A lysine on a surface loop stood out in this site, ringed by polar and acidic groups from the binder. It belonged to the target, ribonuclease VapC9 from Archaeoglobus fulgidus.

The target sequence was: MEADRGRNNKVRCAVVDTNVLMYVYLNKADVVGQLREFGFSRFLITASVKRELEKLEMSLRGKEKVAARFALKLLEHFEVVETESEGDPSLIEAAEKYGCILITNDKELKRKAKQRGIPVGYLKEDKRVFVELLD

The starting design, a 65-residue minibinder, was: MSEEEEEEILEALEEKAAELMAGKLSIETLEELLDKVQASPDDEKNDIEWAVLTYVYIQLLLNQQ

This is the structural model for those sequences.
Amino acid sequence: MEADRGRNNKVRCAVVDTNVLMYVYLNKADVVGQLREFGFSRFLITASVKRELEKLEMSLRGKEKVAARFALKLLEHFEVVETESEGDPSLIEAAEKYGCILITNDKELKRKAKQRGIPVGYLKEDKRVFVELLD
Amino acid sequence: MSEEEEEEILEALEEKAAELMAGKLSIETLEELLDKVQASPDDEKNDIEWAVLTYVYIQLLLNQQ
Repeated sequence: MEADRGRNNKVRCAVVDTNVLMYVYLNKADVVGQLREFGFSRFLITASVKRELEKLEMSLRGKEKVAARFALKLLEHFEVVETESEGDPSLIEAAEKYGCILITNDKELKRKAKQRGIPVGYLKEDKRVFVELLD
Repeated sequence: MSEEEEEEILEALEEKAAELMAGKLSIETLEELLDKVQASPDDEKNDIEWAVLTYVYIQLLLNQQ
């Protein structure tokens, strides 16, 4: 018997901007572990943004290329969802549709998400997760 | 970093991750190793170790809960 099974029926989810996932490699940021400590155990990405990262990785060089490829490997463990919109708007669309927190460092995207009542989180100092809904 | 160095790093990540998965490390052991790596000075070797450990750690975390 596992008490977390009851909580999994009310499992909280996070849509994570791929730019945030790149900091896992670039700055040793344990994004997923910290989000799990806040109680988020489902992780989503949109098919649109995942495809954008795939294209970006091919054109990147150096540390950024390795970071993008590594973020793509981490995304193998994420739920990939389809959206009508593409790019950054698709992250907001998915967060709204599935009732997730949006994790992004993009100030404009955070502002737009908040205007729609979507909870937001971000990486402070490119390493520590801050969650505005739960803080 | 040259294209050859990029591919070598990516291949090393895949090989080392497969080795760690075969070793069946516990989540607790991975957390301890990650803490040690994070406390160490940053360099290319340390970055690779972080990436490999993190990949395995996240796979175990998301498959257990």

Every structure here was predicted, and every effect on binding was a computational judgment of the interface, with nothing measured.

At the start, the binder's Gln38, Asp42, Asn46, Asp47 and Trp50 surrounded that lysine, Lys28. The binder's third helix ran across the target's Val24, Tyr25, Phe70 and Leu74 toward His77, while its first helix met the target between Arg61 and Arg69. Each candidate was built on the best design so far, the baseline, and compared with it.

For p.Asp47Met/p.Thr54Ile, the computed result was tighter binding. Binder residue 47 gave up a salt bridge to target Lys28 and contact with Tyr25, and lay against the lysine instead. Ile54 kept threonine's contacts with target Val24 and Phe70 and added Asp30. A fully nonpolar side chain plausibly suited that valine and phenylalanine better, although this pair alone could not assign the credit. Both mutations entered the baseline.

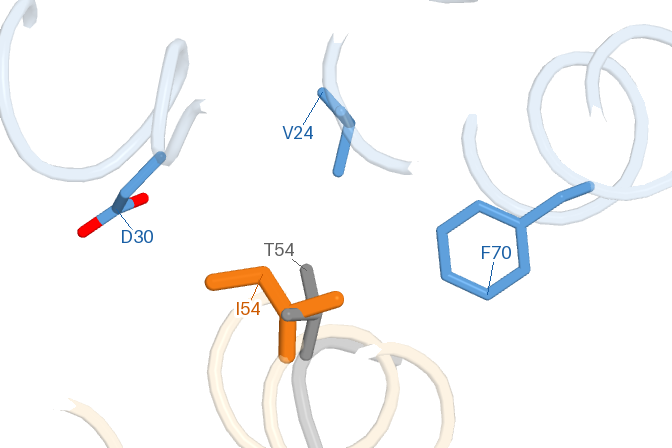
The site of p.Thr54Ile, with the old side chain in gray, the new one in orange, and target Val24, Asp30 and Phe70 in blue. Throughout, dashed lines are the polar contacts of just the one model drawn; a bond that most other predictions lack is treated as absent in the text.

Following p.Ala51Arg/p.Tyr55Leu, the target was predicted to be bound far worse than by the baseline. On the third helix, Ala51 had sat against target Tyr25 and Phe70, and Tyr55 against Phe70 and Lys73. The mutant could not be placed reliably, so its contacts were unknown. A long, charged arginine near a lysine, the loss of an aromatic ring, or both may have been responsible. The pair was dropped.

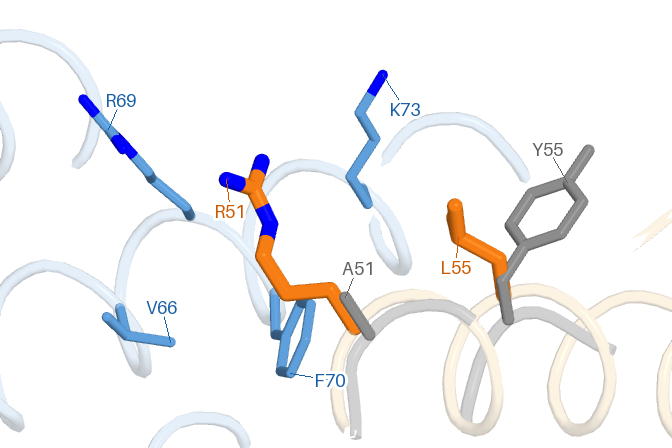
The p.Ala51Arg/p.Tyr55Leu mutations, with the old binder laid onto the new pose beside target Val66, Arg69, Phe70 and Lys73.

For p.Glu7Asp, the model expected binding to hold. This first-helix glutamate had no lasting partner, whereas the shorter aspartate formed a salt bridge with target Arg69. Such a pair may gain little when water competes for both charges. The baseline kept Glu7.

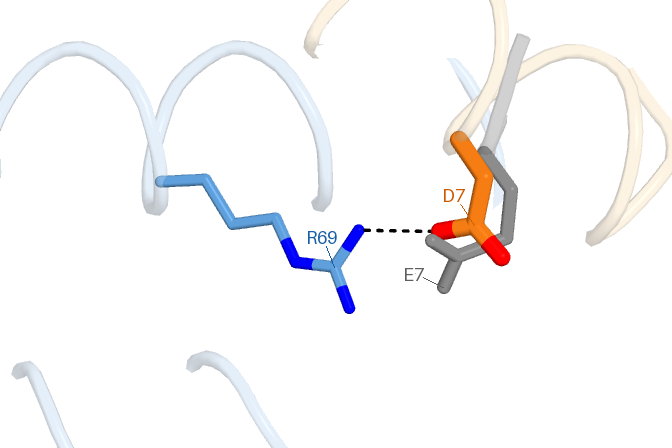
The p.Glu7Asp mutation beside target Arg69.

Bearing p.Asp42Ser/p.Gln59Glu, the binder was predicted to bind with about the same strength. In the binder's loop, Ser42 replaced a salt bridge to target Lys28 with a hydrogen bond. On the third helix, Glu59 stayed against target His77 and added a hydrogen bond to it. The effects may have been small or may have cancelled, and neither mutation was kept.

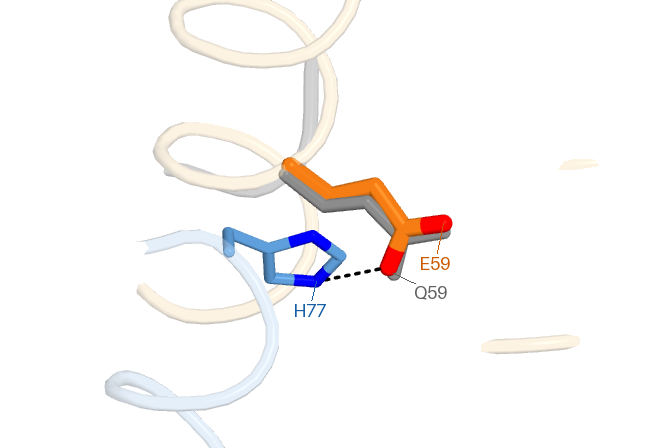
The p.Gln59Glu mutation beside target His77.

If p.Ser40Gln/p.Ile58Trp/p.Asn63Thr was made, the prediction ran, the binder would bind slightly better. Ile58 had touched target Val32 and Leu74; tryptophan also reached Leu21, Val24, Asp30 and Val31, hydrogen bonding to the aspartate. Binder residue 40 still held target Lys28 through its backbone, and residue 63 lost a glancing contact with His77. The return was modest for so much new contact, but all three were carried forward.

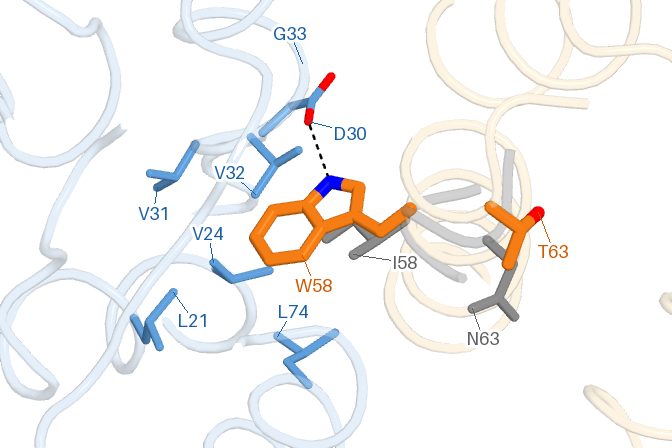
The p.Ile58Trp/p.Asn63Thr mutations with target Leu21, Val24, Asp30, Val31, Val32 and Leu74.

The pair p.Glu7Asp/p.Asn46Gly rendered the binder slightly less potent in predicted binding. In this baseline Glu7 formed a salt bridge with target Arg69, which aspartate hardly reached. Glycine at binder position 46 removed a hydrogen bond to target Lys28 and may also have loosened the third helix. Either loss could have mattered, and the baseline stood.

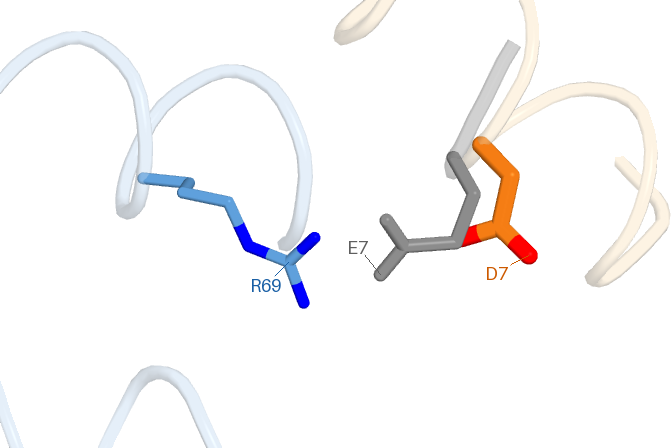
The p.Glu7Asp mutation and target Arg69.

The computation for p.Met47Asp gave essentially unaltered binding. Methionine had been lying against target Tyr25, Leu26 and Lys28; the restored aspartate kept Tyr25 and made salt bridges to Lys28 and Lys63. Packing and charge pairing seemed interchangeable here, which pointed to Ile54 as the likelier source of the first candidate's gain. Met47 stayed.

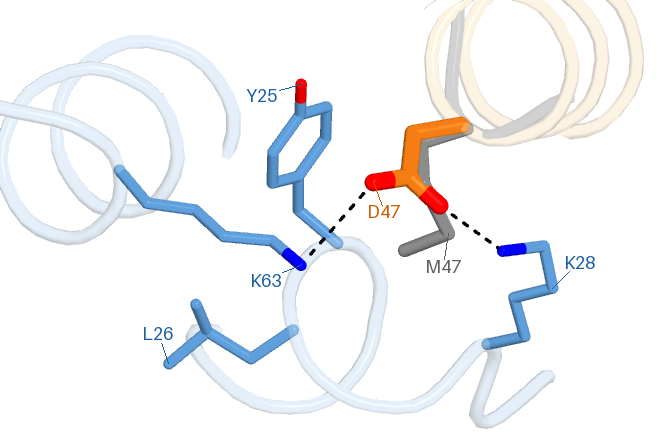
The p.Met47Asp mutation among target Tyr25, Leu26, Lys28 and Lys63.

After p.Val37Glu/p.Met47Trp/p.Tyr57Lys, the target was expected to be bound less well than by the baseline. Trp47 added contacts with target Asn27 and Lys63 and a hydrogen bond to the Tyr25 backbone. Lys57 formed a salt bridge with target Asp30, which tyrosine had only grazed, and binder residue 37 kept its backbone bond to Lys28. However, the binder's Glu3, Gln38 and Gln40 lost polar links to target Arg61, Lys127 and Lys28, respectively, perhaps outweighing the gains. The candidate was set aside.

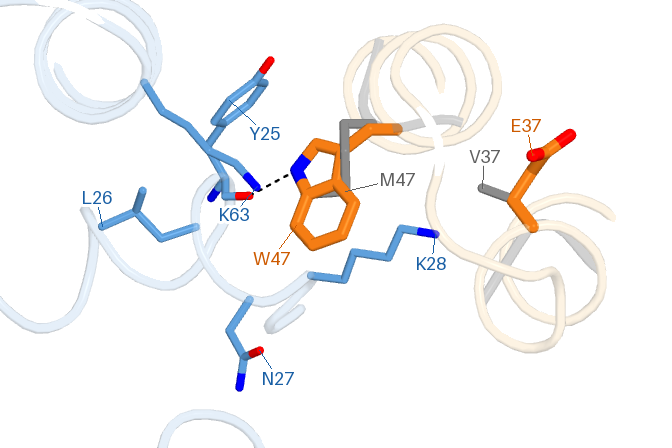
The p.Met47Trp/p.Val37Glu mutations with target Tyr25, Leu26, Asn27, Lys28 and Lys63.

For p.Leu13Ile/p.Trp58Thr/p.Thr63Asn, the model expected binding to rise. On the first helix, Ile13 settled against target Phe70, which leucine had scarcely reached. Thr58 retained only target Val32 and Leu74 from tryptophan's broad footprint, and the restored Asn63 had no stable partner. Better packing on Phe70 was one possible cause, though no mutation was isolated, and bulk at binder position 58 appeared dispensable. This became the baseline.

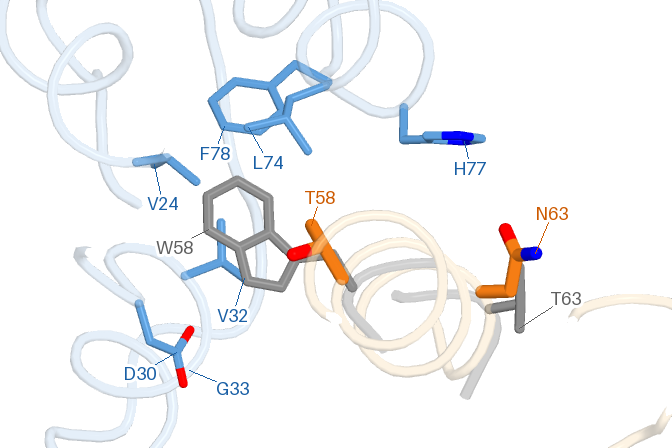
The p.Trp58Thr/p.Thr63Asn mutations with target Val24, Asp30, Val32, Leu74, His77 and Phe78.

Carrying p.Gln38Asp/p.Trp50Ile/p.Thr58Ile, the binder bound far less strongly in the model. Asp38 made salt bridges to target Lys28 and Lys127, where glutamine had made hydrogen bonds, and Ile58 touched the same residues as threonine. Ile50 kept only target Lys28, losing Ala29, Asp30 and the hydrogen bond to the Val24 backbone. The binder's Val37 and Asn46 also let go of Lys28. The new charge pairs apparently could not make up for a disturbed grip on that loop, and none of the three was retained.

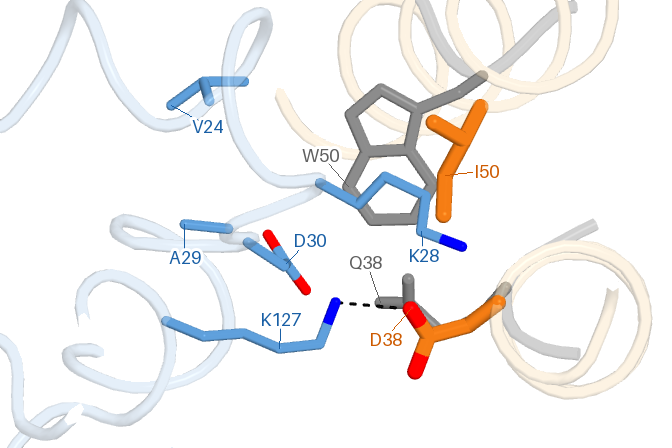
The p.Trp50Ile/p.Gln38Asp mutations with target Val24, Lys28, Ala29, Asp30 and Lys127.

If p.Glu6Phe/p.Leu10Thr/p.Ala51Phe was introduced, the binder would, by prediction, bind far worse. The pose shifted. Glu6 had lain against target Arg61, Gly62 and Lys65, bonding to the glycine backbone, but Phe6 sat by Arg69, Phe70 and Lys73. Binder residue 10 left target Val66 and Arg69, and residue 51 traded Tyr25 for Lys73 and Leu74 while keeping Phe70. The first helix seemed to have lost its anchorage, and the baseline was unchanged.

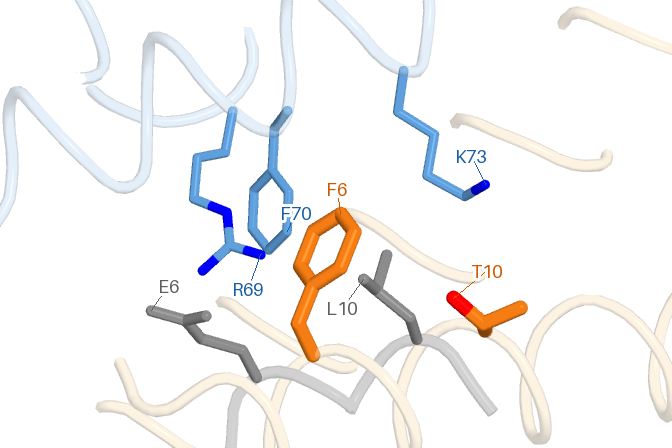
The p.Glu6Phe/p.Leu10Thr mutations, with the old binder laid onto the new pose beside target Arg69, Phe70 and Lys73.

On its own, p.Trp50Tyr made the binder a weaker predicted partner. Tryptophan had covered target Lys28, Ala29 and Asp30 while hydrogen bonding to the Val24 backbone. Tyrosine rested on Val24 and Lys28 and bonded instead to the backbone from Lys28 to Asp30. The broader indole ring probably fitted this loop in a way those bonds could not replace. Trp50 remained.

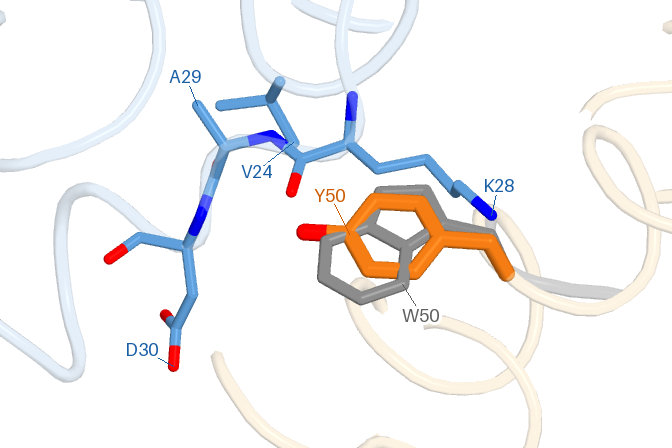
The p.Trp50Tyr mutation with target Val24, Lys28, Ala29 and Asp30.

Computed binding for p.Leu10Met was slightly tighter. This first-helix residue kept its contact with target Arg69 and exchanged Val66 for Phe70. Flexible methionine may have adapted to the surface a little more easily than leucine, and it joined the baseline.

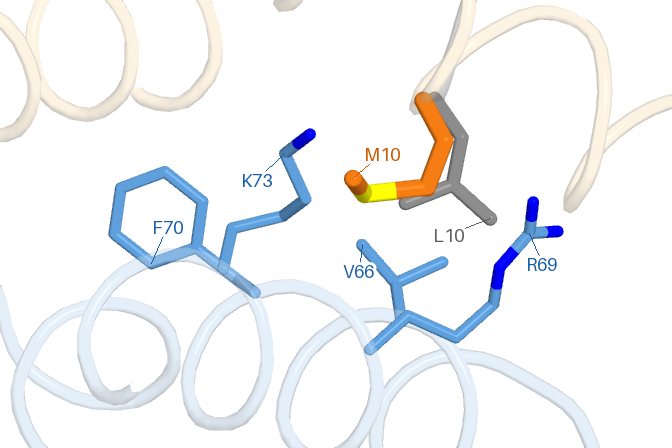
The p.Leu10Met mutation among target Val66, Arg69, Phe70 and Lys73.

Following p.Glu14Asn/p.Val37Ala/p.Tyr57Leu, the target was predicted to be bound about as well as by the baseline. Asn14 turned a salt bridge with target Lys73 into a hydrogen bond. Ala37 preserved the bond to target Lys28, which came from the binder's backbone, and Leu57 lost only faint contacts with target Asp30 and Gly33. These side chains appeared replaceable, but the mutations were not adopted.

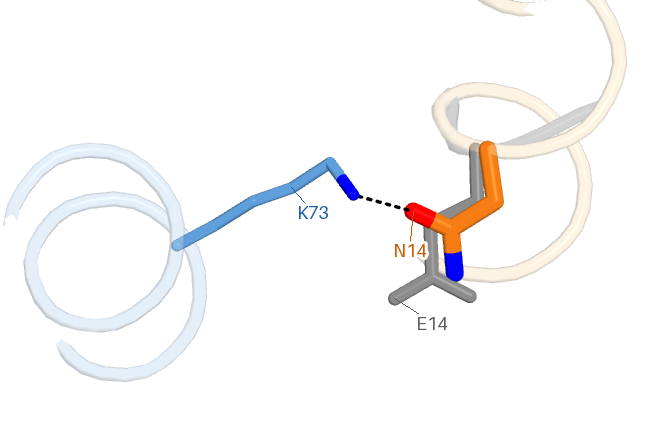
The p.Glu14Asn mutation beside target Lys73.

For p.Trp50Asn/p.Tyr57Lys/p.Leu61Val, the model expected binding to stay level. Asn50 kept only target Lys28 among tryptophan's partners, Lys57 gained a salt bridge to target Asp30, and Val61 still touched target Arg36 but lost a backbone hydrogen bond to it. The salt bridge might have compensated for the missing ring, though the contacts did not fully explain the tolerance. The baseline stayed as it was.

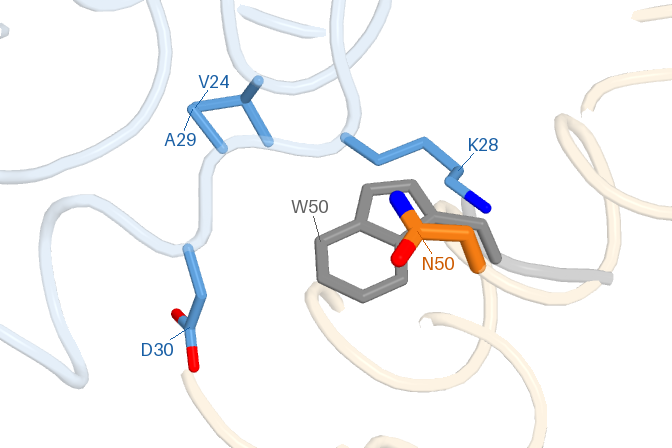
The p.Trp50Asn mutation with target Val24, Lys28, Ala29 and Asp30.

With p.Met10Ile/p.Gln59Ser, the binder's modelled strength was about unchanged. Ile10 touched target Val66 and Arg69, as leucine once had, so methionine's contact with Phe70 did not look essential. Ser59 matched the glutamine in both touching and hydrogen bonding to target His77. Neither mutation went forward.

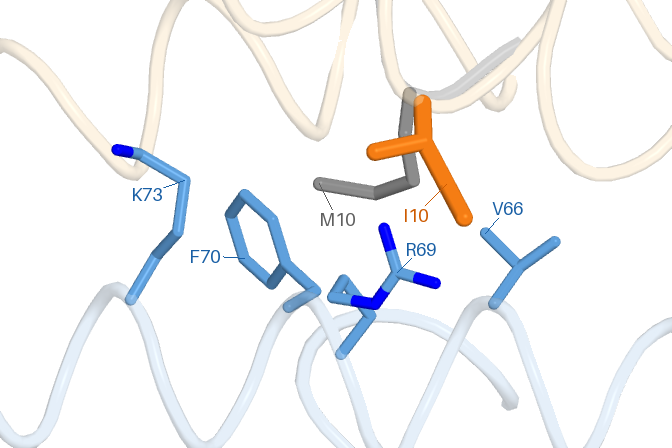
The p.Met10Ile mutation among target Val66, Arg69, Phe70 and Lys73.

If p.Glu6Gln/p.Ala51Trp was made, the binder was expected to bind about equally well. Gln6 stayed on target Gly62, Lys65 and Val66, but lost Arg61 and the bond to the glycine backbone. Trp51 left target Phe70 and added a hydrogen bond to the backbone of Tyr25, against which it still lay. Size alone at binder position 51 therefore seemed unlikely to explain the earlier losses involving arginine and phenylalanine. The baseline was retained.

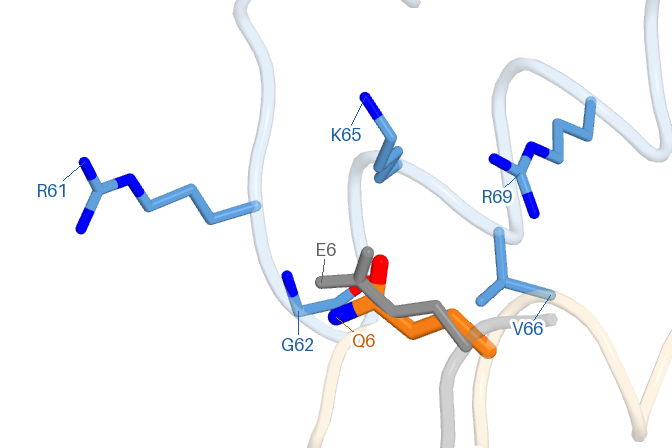
The p.Glu6Gln mutation with target Arg61, Gly62, Lys65, Val66 and Arg69.

The pair p.Ala17Ser/p.Gln59Met rendered the binder slightly more potent in predicted binding. Binder residue 17 had no lasting contact before or after. Met59 lay against target His77 without glutamine's hydrogen bond. A nonpolar side chain may have been cheaper to bury against that ring, though the contacts offered no clear explanation. Both mutations were kept.

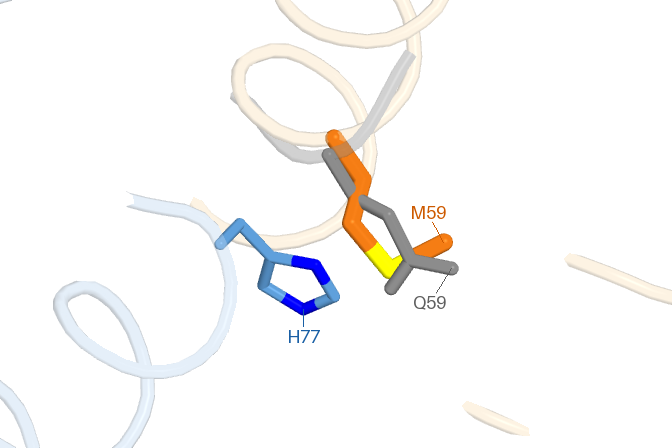
The p.Gln59Met mutation beside target His77.

That candidate was the best overall, with a confidently modelled interface and far better predicted binding than the start. It carried p.Leu10Met/p.Leu13Ile/p.Ala17Ser/p.Ser40Gln/p.Asp47Met/p.Thr54Ile/p.Ile58Thr/p.Gln59Met.

Its sequence was: MSEEEEEEIMEAIEEKSAELMAGKLSIETLEELLDKVQAQPDDEKNMIEWAVLIYVYTMLLLNQQ

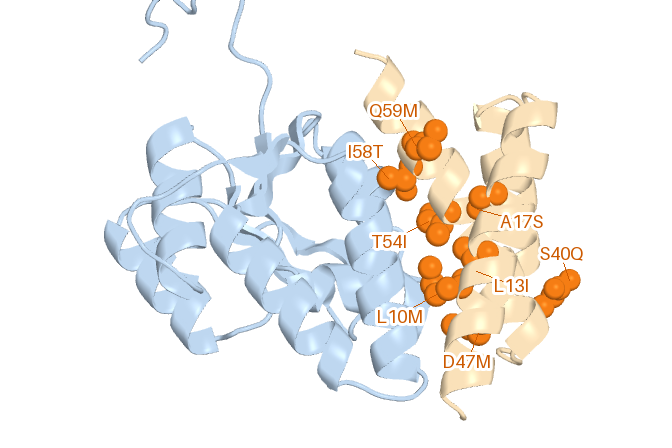
The whole final complex, with the target in pale blue, the binder in pale orange and the side chains that differ from the start as orange spheres.

What the predictions favored, first, was a close grip on the target's Lys28 loop. The binder supplied it through its backbone at positions 37 and 40, polar side chains at 38, 42 and 46, and either methionine or aspartate at 47. Tryptophan was the safest choice at 50: tyrosine alone was weaker, and asparagine held level in a candidate that also had Lys57 paired with target Asp30.

They also favored nonpolar cover over target Val24, Tyr25 and Phe70, from the binder's Ile13, Ala51, Ile54 and Tyr55. On one flank, a polar binder residue at 6 lay by target Gly62, and methionine or isoleucine at 10 lay on Arg69. On the other, a small threonine at binder position 58 sufficed for target Val32 and Leu74, while the binder's Met59 and Leu62 covered His77.

The predictions argued most strongly against combinations that disturbed several of these contacts at once: Arg51 with Leu55, Ile50 with Asp38 and Ile58, and Phe6 with Thr10 and Phe51, all on the binder. Extra salt bridges and larger side chains were no dependable route to tighter predicted binding, especially when they came at the expense of hydrogen bonds around target Lys28.